# A minibinder against a nuclear transport factor 2 family protein

Target, a nuclear transport factor 2 family protein from Pseudomonadota: MTAEHMRRAIHAIFEAYQDDDRETVERYIAEDFSFTSPYDDAIDRAAYFERCWPNHKTLNSMAVERIFIDGDSAYVTYTGRNMSGRAFRNTEYFTFNGGKIASIEVYFGPEYKDGHMLPAEIRHPNRMN

Starting binder, 91 residues: VGIRPPPQKFEEEEIELVKAFLRDGFEKMKDEMGEHYDRVFALYSRVQNSNDAEVVSEAFNELLTNFPAYFVEGYDSFIDEVEERRAERAQ

Backbone model:
Amino acid sequence: MTAEHMRRAIHAIFEAYQDDDRETVERYIAEDFSFTSPYDDAIDRAAYFERCWPNHKTLNSMAVERIFIDGDSAYVTYTGRNMSGRAFRNTEYFTFNGGKIASIEVYFGPEYKDGHMLPAEIRHPNRMN
Amino acid sequence: VGIRPPPQKFEEEEIELVKAFLRDGFEKMKDEMGEHYDRVFALYSRVQNSNDAEVVSEAFNELLTNFPAYFVEGYDSFIDEVEERRAERAQ
Repeated sequence: MTAEHMRRAIHAIFEAYQDDDRETVERYIAEDFSFTSPYDDAIDRAAYFERCWPNHKTLNSMAVERIFIDGDSAYVTYTGRNMSGRAFRNTEYFTFNGGKIASIEVYFGPEYKDGHMLPAEIRHPNRMN
Repeated sequence: VGIRPPPQKFEEEEIELVKAFLRDGFEKMKDEMGEHYDRVFALYSRVQNSNDAEVVSEAFNELLTNFPAYFVEGYDSFIDEVEERRAERAQ
């Protein structure tokens, strides 16, 4: 898969996420897609659309800042702003297979408002209850 | 693309606001829950029947983590209200 195809896929999925365009997201991800985040430990495609996808409705905007490609993998850094003006910066690691996104792993930081980090105690993800 | 709201730790003073937010979401979306209804209602009921901030926070976070589709509308405005009240109490 060429670097140009990977860049197009990345931009398309970020635009689709912002535009409530689930159909486009489904076209770009593999059937055996795997998604990992601090809250999601290698969840499958169906679970991604149930647990993660709906959160796009809290977004006002996103801006892809950097894409670093090596082979069939990419690191993407981006910023986002929620509907209420809270800002965040994330990194996502993408792998590609068969012309589609095979996996995504998300690394995120805290939210900020008016230049201040929001003070929230975050429960450890692997704690039960 | 993976955006998740951070887990919340509510204070006792915030419990009634949390209950109202979830009530609005539950009432708007209950006919859309299908097979998830019993699980969502159980967590929702734990919030509505508790005045313990830890119990409320845990059930709230479980709802937003596992069933965000029913509660994302108005979420940012709700969090803004929570944060505003915290700032007022700190003065």

The binder's N-terminal loop lies in a largely aromatic site formed by the target's Phe14, Tyr17, Tyr39, Phe88 and Phe108, with Asp40 and Glu92 as polar partners. The binder's helical body meets the target's surface from Glu50 to Thr58 and from Asn82 to Arg86.

All structures and outcomes here are model predictions, with no experimental test behind them. Each step modifies the template, meaning the best design so far, and is judged against it.

## Helix 4, the N-terminus and the loop between helices 3 and 4

The first step is D76L, in the binder's helix 4. Asp76 touches the target's Asn82 and Ser84, hydrogen-bonds to the Met83 backbone and forms a salt bridge with Arg86. The variant outperforms the starting design in silico and becomes the template. Leu76 lies against the target's Thr58, Leu59 and Asn60, while the binder's Pro5 picks up target Asn55 and Thr58. Nonpolar packing here seems worth more than the lost, probably exposed, salt bridge.

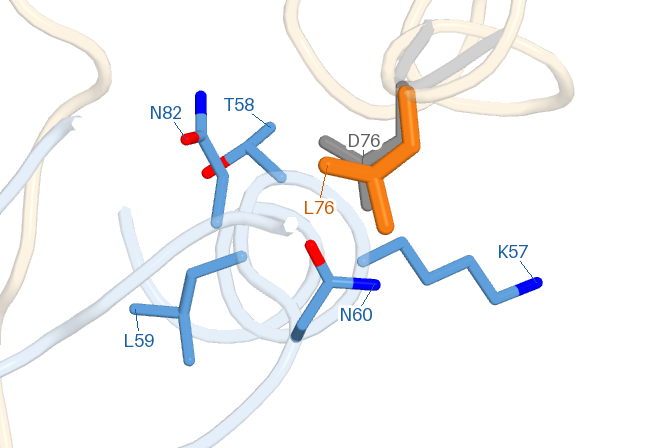
D76L near target Thr58, Leu59 and Asn60, with the old binder laid onto the new pose, the old side chain gray, the new one orange and target residues blue. The close-ups each come from a single predicted structure, whose polar contacts are dashed; the text goes by what most predictions agree on, which may be fewer bonds.

Next comes V1I. The binder's Val1 nestles among the target's Ile13, Phe14, Tyr17 and Met62, its backbone bonded to Tyr48 and Glu92. Predicted binding is essentially unchanged, so valine stays. Isoleucine trades target Met62 for packing with Tyr48 and Ile104, suggesting that the pocket accepts an extra carbon without rewarding it.

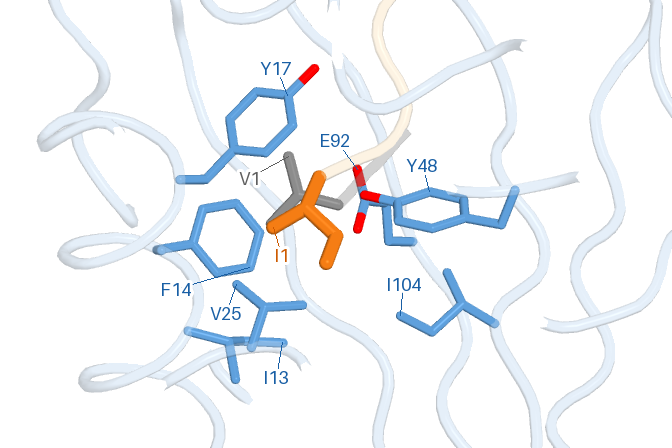
V1I among target Ile13, Phe14, Tyr17, Tyr48 and Ile104.

E11R+V72I alters two binder loop residues: Glu11 has no persistent target contact, and Val72 rests on the target's Pro54, Lys57 and Thr58. The modelled interface improves, and both changes enter the template. Ile72 exchanges target Pro54 for Asn55, while Arg11 also has no steady partner. A snugger fit at 72 is plausible, but neither change is tried alone, so neither can take the credit.

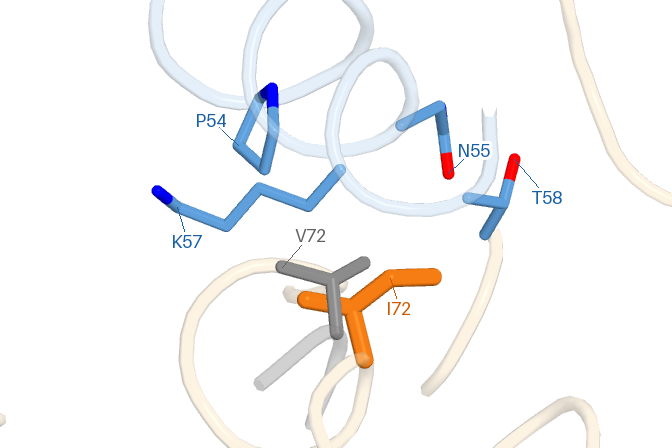
V72I beside target Pro54, Asn55, Lys57 and Thr58.

## The N-terminal loop in the aromatic site

G2F adds a ring to the binder's Gly2, whose only contact is a backbone hydrogen bond to target Glu92. The result is a large predicted loss. Phe2 keeps that bond and packs against the target's Phe35, Ser37, Val106 and Phe108, while the binder's Arg4 loses Phe108. The contacts alone do not explain so large a drop; the loop may need glycine's compactness or backbone freedom.

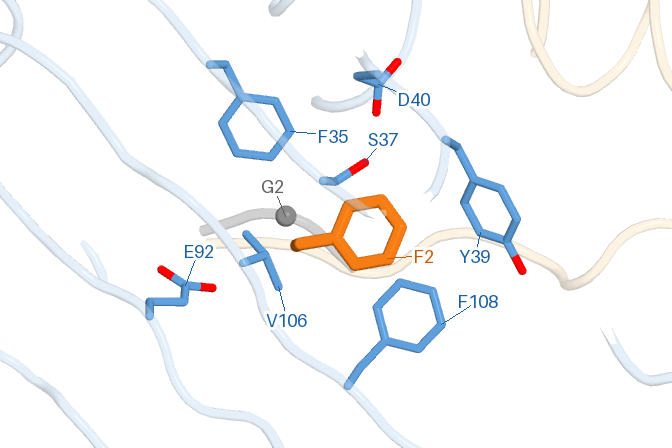
G2F with target Phe35, Ser37, Glu92, Val106 and Phe108.

I3L moves a branch point. The binder's Ile3 touches the target's Asn55, Leu59 and Phe88, with a backbone hydrogen bond to Asn55. This variant is predicted to bind far more weakly. The pose shifts, Leu3 faces target Tyr39, Val106 and Phe108, and the binder's Gly2 loses its bond to Glu92. Hydrophobicity is apparently not enough when the side chain leaves the target's Leu59 and Phe88.

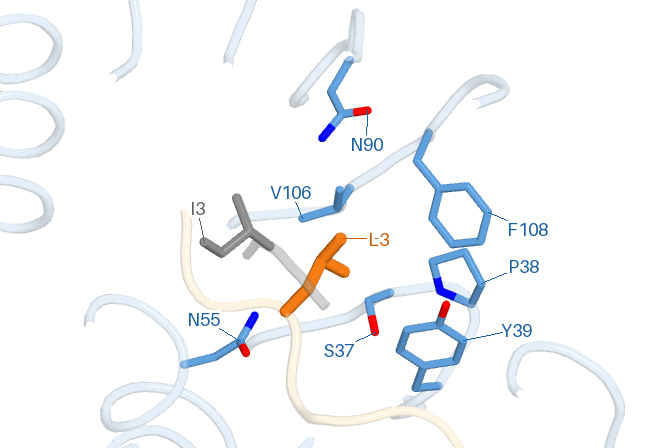
I3L near target Tyr39, Asn55, Val106 and Phe108.

I3T+N66W replaces the same isoleucine along with Asn66 of binder helix 3, which hydrogen-bonds to target Arg51. The modelled interface deteriorates sharply. The pose shifts again, Thr3 only grazes its surroundings, and Trp66 leans on target Arg51 without the hydrogen bond. A small polar residue probably underfills the site at position 3, though the tryptophan may share the blame.

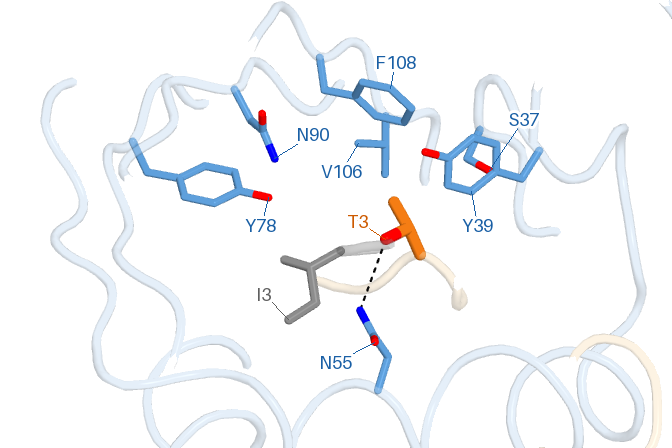
I3T near target Ser37, Tyr39, Asn55 and Phe108.

## Helix 4 and the loop before it

L76A shortens the binder's Leu76, which in the current template spans the target's Thr58, Asn82 and Met83. It underperforms badly in silico. Alanine retains only target Met83, presumably because a methyl group cannot reach across the patch.

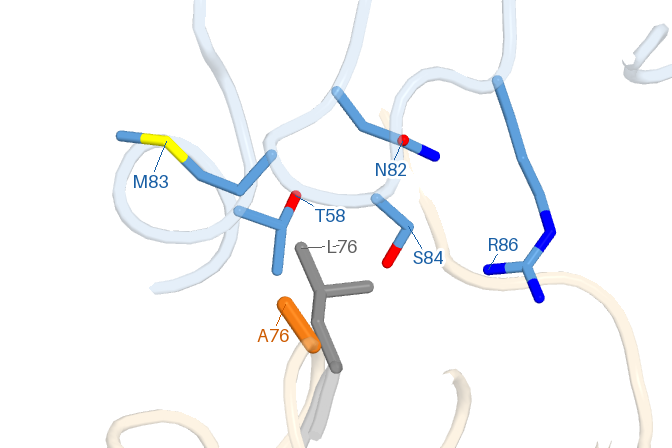
L76A with target Thr58, Asn82 and Met83.

L76T offers the same patch a branched, polar side chain in place of leucine. Again the predicted loss is large. Thr76 touches the target's Met83 and Ser84 but misses Thr58 and Asn82. Aspartate, alanine and threonine all fail to reach target Thr58, which points to leucine's nonpolar reach as the useful property.

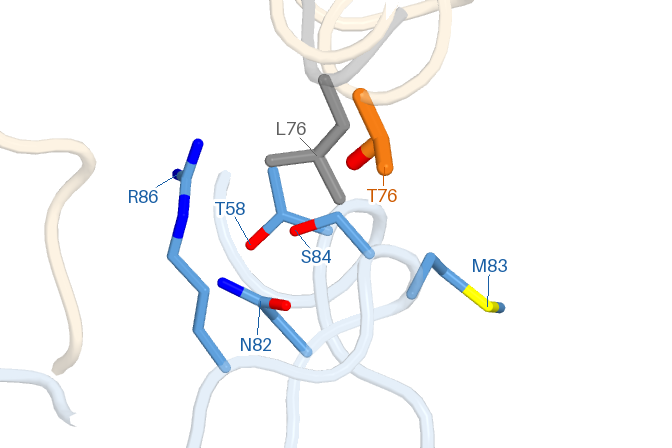
L76T with target Thr58, Asn82, Met83 and Ser84.

With I72M, an unbranched chain replaces the binder isoleucine that sits on target Asn55, Lys57 and Thr58. The variant is predicted to bind more weakly. Met72 merely brushes the target's Pro54, Asn55 and Thr58. Valine and isoleucine both pack here, so a compact, β-branched shape probably suits this surface better than a flexible one.

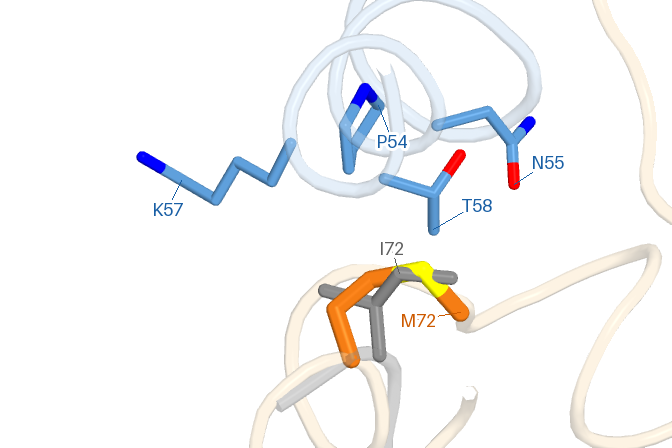
I72M beside target Pro54, Asn55, Lys57 and Thr58.

## Along the N-terminal loop

V1R+R4W changes both the binder's pocketed Val1 and its Arg4, which forms a salt bridge with target Asp40, bonds to the Arg51 backbone and lies along Tyr39, Arg51 and Phe108. The pair falls far below the template in silico. No reliable pose emerges, so new contacts cannot be read. Putting a charge into a hydrophobic pocket and removing a salt bridge could each be responsible.

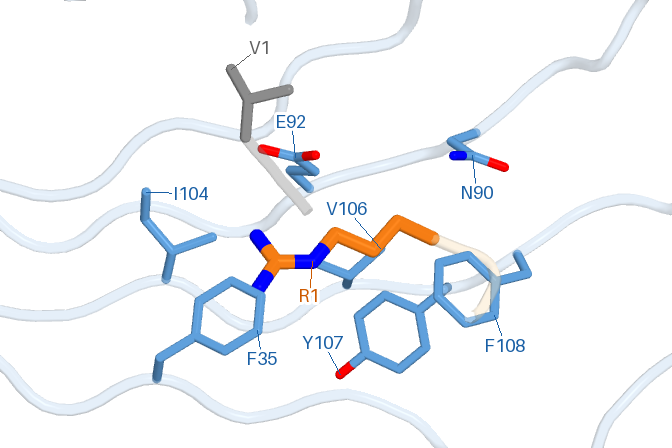
V1R, with the variant laid onto the earlier design's pose, near target Phe35, Glu92, Ile104 and Val106.

I3Y puts an aromatic ring where the binder's Ile3 meets target Asn55, Leu59 and Phe88. This brings a predicted gain, and Tyr3 joins the template. It keeps the target's Leu59 and Phe88, its backbone bonds to Tyr17 instead of Asn55, and the binder's Arg4 now packs against Asn55. The ring may fill the space more fully while preserving the contacts that leucine and threonine give up.

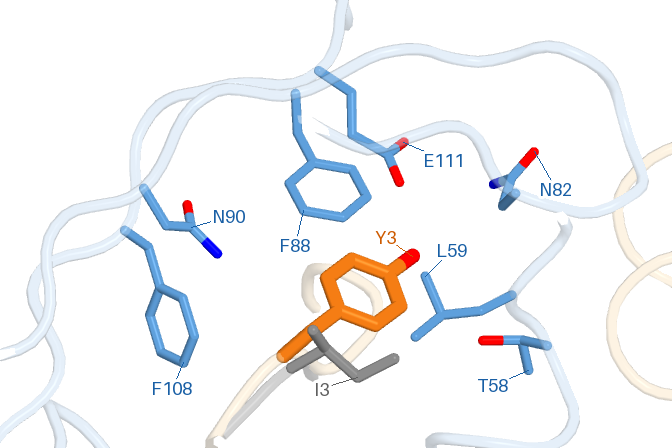
I3Y with target Thr58, Leu59, Asn82 and Phe88.

G2F+R4G adds a side chain at the binder's Gly2, bonded to target Glu92, and removes that of Arg4, which engages target Tyr39, Asp40, Asn55 and Phe108. Predicted binding is much weaker, and the complex has no dependable pose. Both variants lacking Arg4 end this way, hinting that it anchors the loop, although each carries another change.

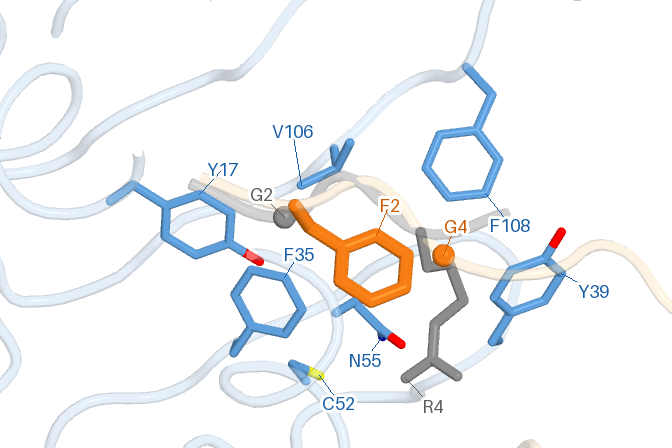
G2F+R4G near target Tyr17, Phe35, Tyr39 and Phe108.

G2F+P6R keeps Arg4, replacing the same glycine and the binder's Pro6, which touches target Glu111. The modelled interface deteriorates markedly. Phe2 lies among the target's Phe35, Ser37, Cys52, Val106 and Phe108, while Arg6 contacts Phe108 and Glu111 and bonds to the Gly109 backbone. Phe2 may suffice to explain the loss, leaving the effect of Arg6 unknown.

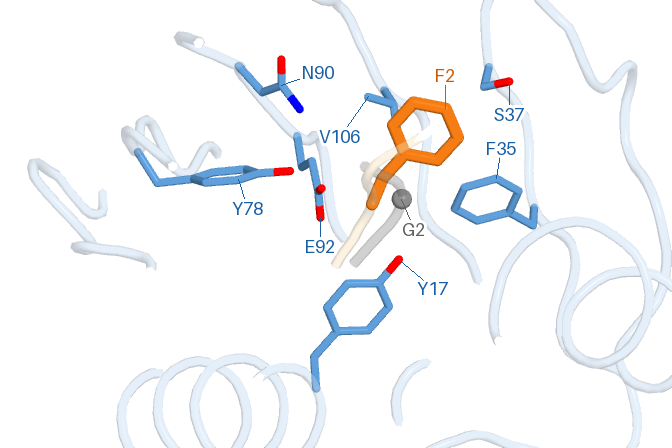
G2F with target Phe35, Ser37, Glu92 and Val106.

P5L changes the binder proline that rests on target Asn55 and Thr58. A large predicted loss follows. Leu5 holds only target Thr58, and the binder's Arg4 also loses its packing with Asn55. Proline's ring probably both fits this spot and restrains the loop.

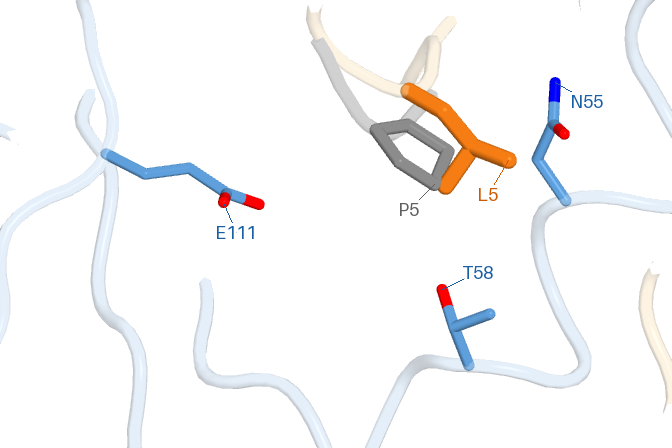
P5L beside target Asn55 and Thr58.

P5K tries a long, charged side chain against those same target residues. It underperforms the template by a wide margin in silico. Lys5 hydrogen-bonds to target Thr58 but misses Asn55. The binder's Tyr3 moves toward target Phe35, Asn90 and Val106, and the backbone bonds from binder Gly2 and Tyr3 to target Glu92 and Tyr17 disappear. This again suggests that proline holds the loop in register.

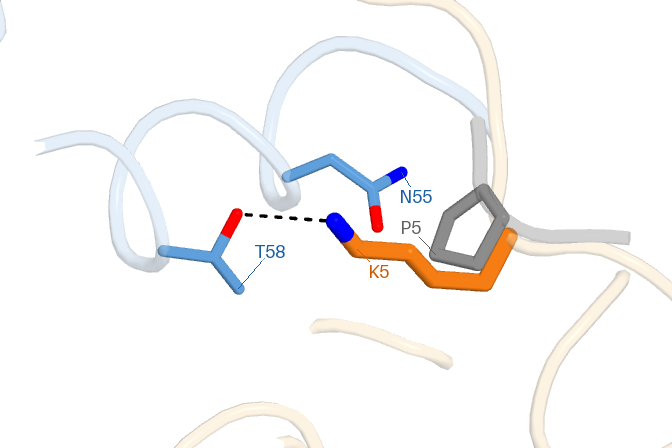
P5K beside target Asn55 and Thr58, with the old binder laid onto the new pose.

G2F now returns alone on the Tyr3 template, where the binder's Gly2 still bonds only to target Glu92. It is predicted to bind far more weakly. Phe2 again packs with the target's Phe35, Val106 and Phe108, and the binder's Arg4 loses Asn55. The ring is costly beside either Ile3 or Tyr3, perhaps through strain that the contacts do not reveal.

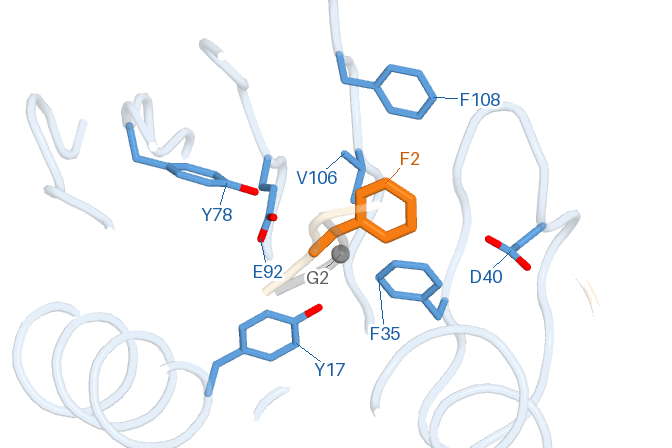
G2F with target Tyr17, Phe35, Glu92, Val106 and Phe108.

## The interface as a whole

The best design carries I3Y+E11R+V72I+D76L and far outperforms the starting binder in silico, with a confidently modelled interface.

Its sequence: VGYRPPPQKFREEEIELVKAFLRDGFEKMKDEMGEHYDRVFALYSRVQNSNDAEVVSEAFNELLTNFPAYFIEGYLSFIDEVEERRAERAQ

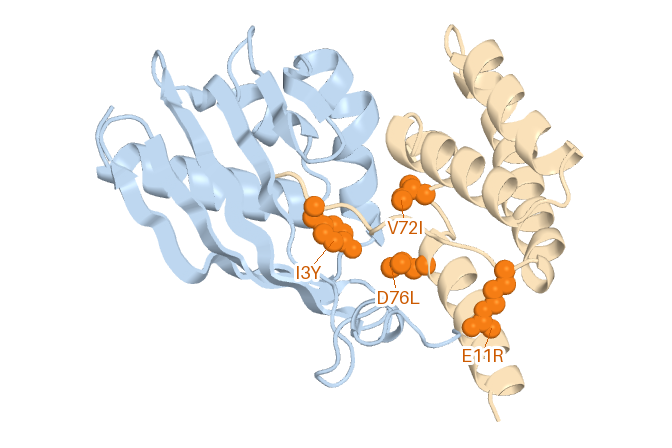
The whole final complex, with the target pale blue, the binder pale orange and side chains that differ from the start as orange spheres.

The predictions favor a precisely shaped N-terminal loop. Binder position 1 suits valine or isoleucine, in the pocket by target Ile13, Phe14 and Tyr17. Position 2 is best left as glycine, bonded to target Glu92, and position 3 prefers tyrosine against target Leu59 and Phe88. Arginine at 4, paired with target Asp40, looks worth keeping, though it is never changed alone. Position 5 favors proline over target Asn55 and Thr58.

On the binder's body, the models favor a β-branched hydrophobic residue at 72 and a leucine at 76, both reaching target Thr58. They disfavor phenylalanine at 2, leucine at 3, leucine or lysine at 5, methionine at 72, and short or polar residues at 76. Extra contacts do not seem to help this target when they come at the expense of the loop's fit.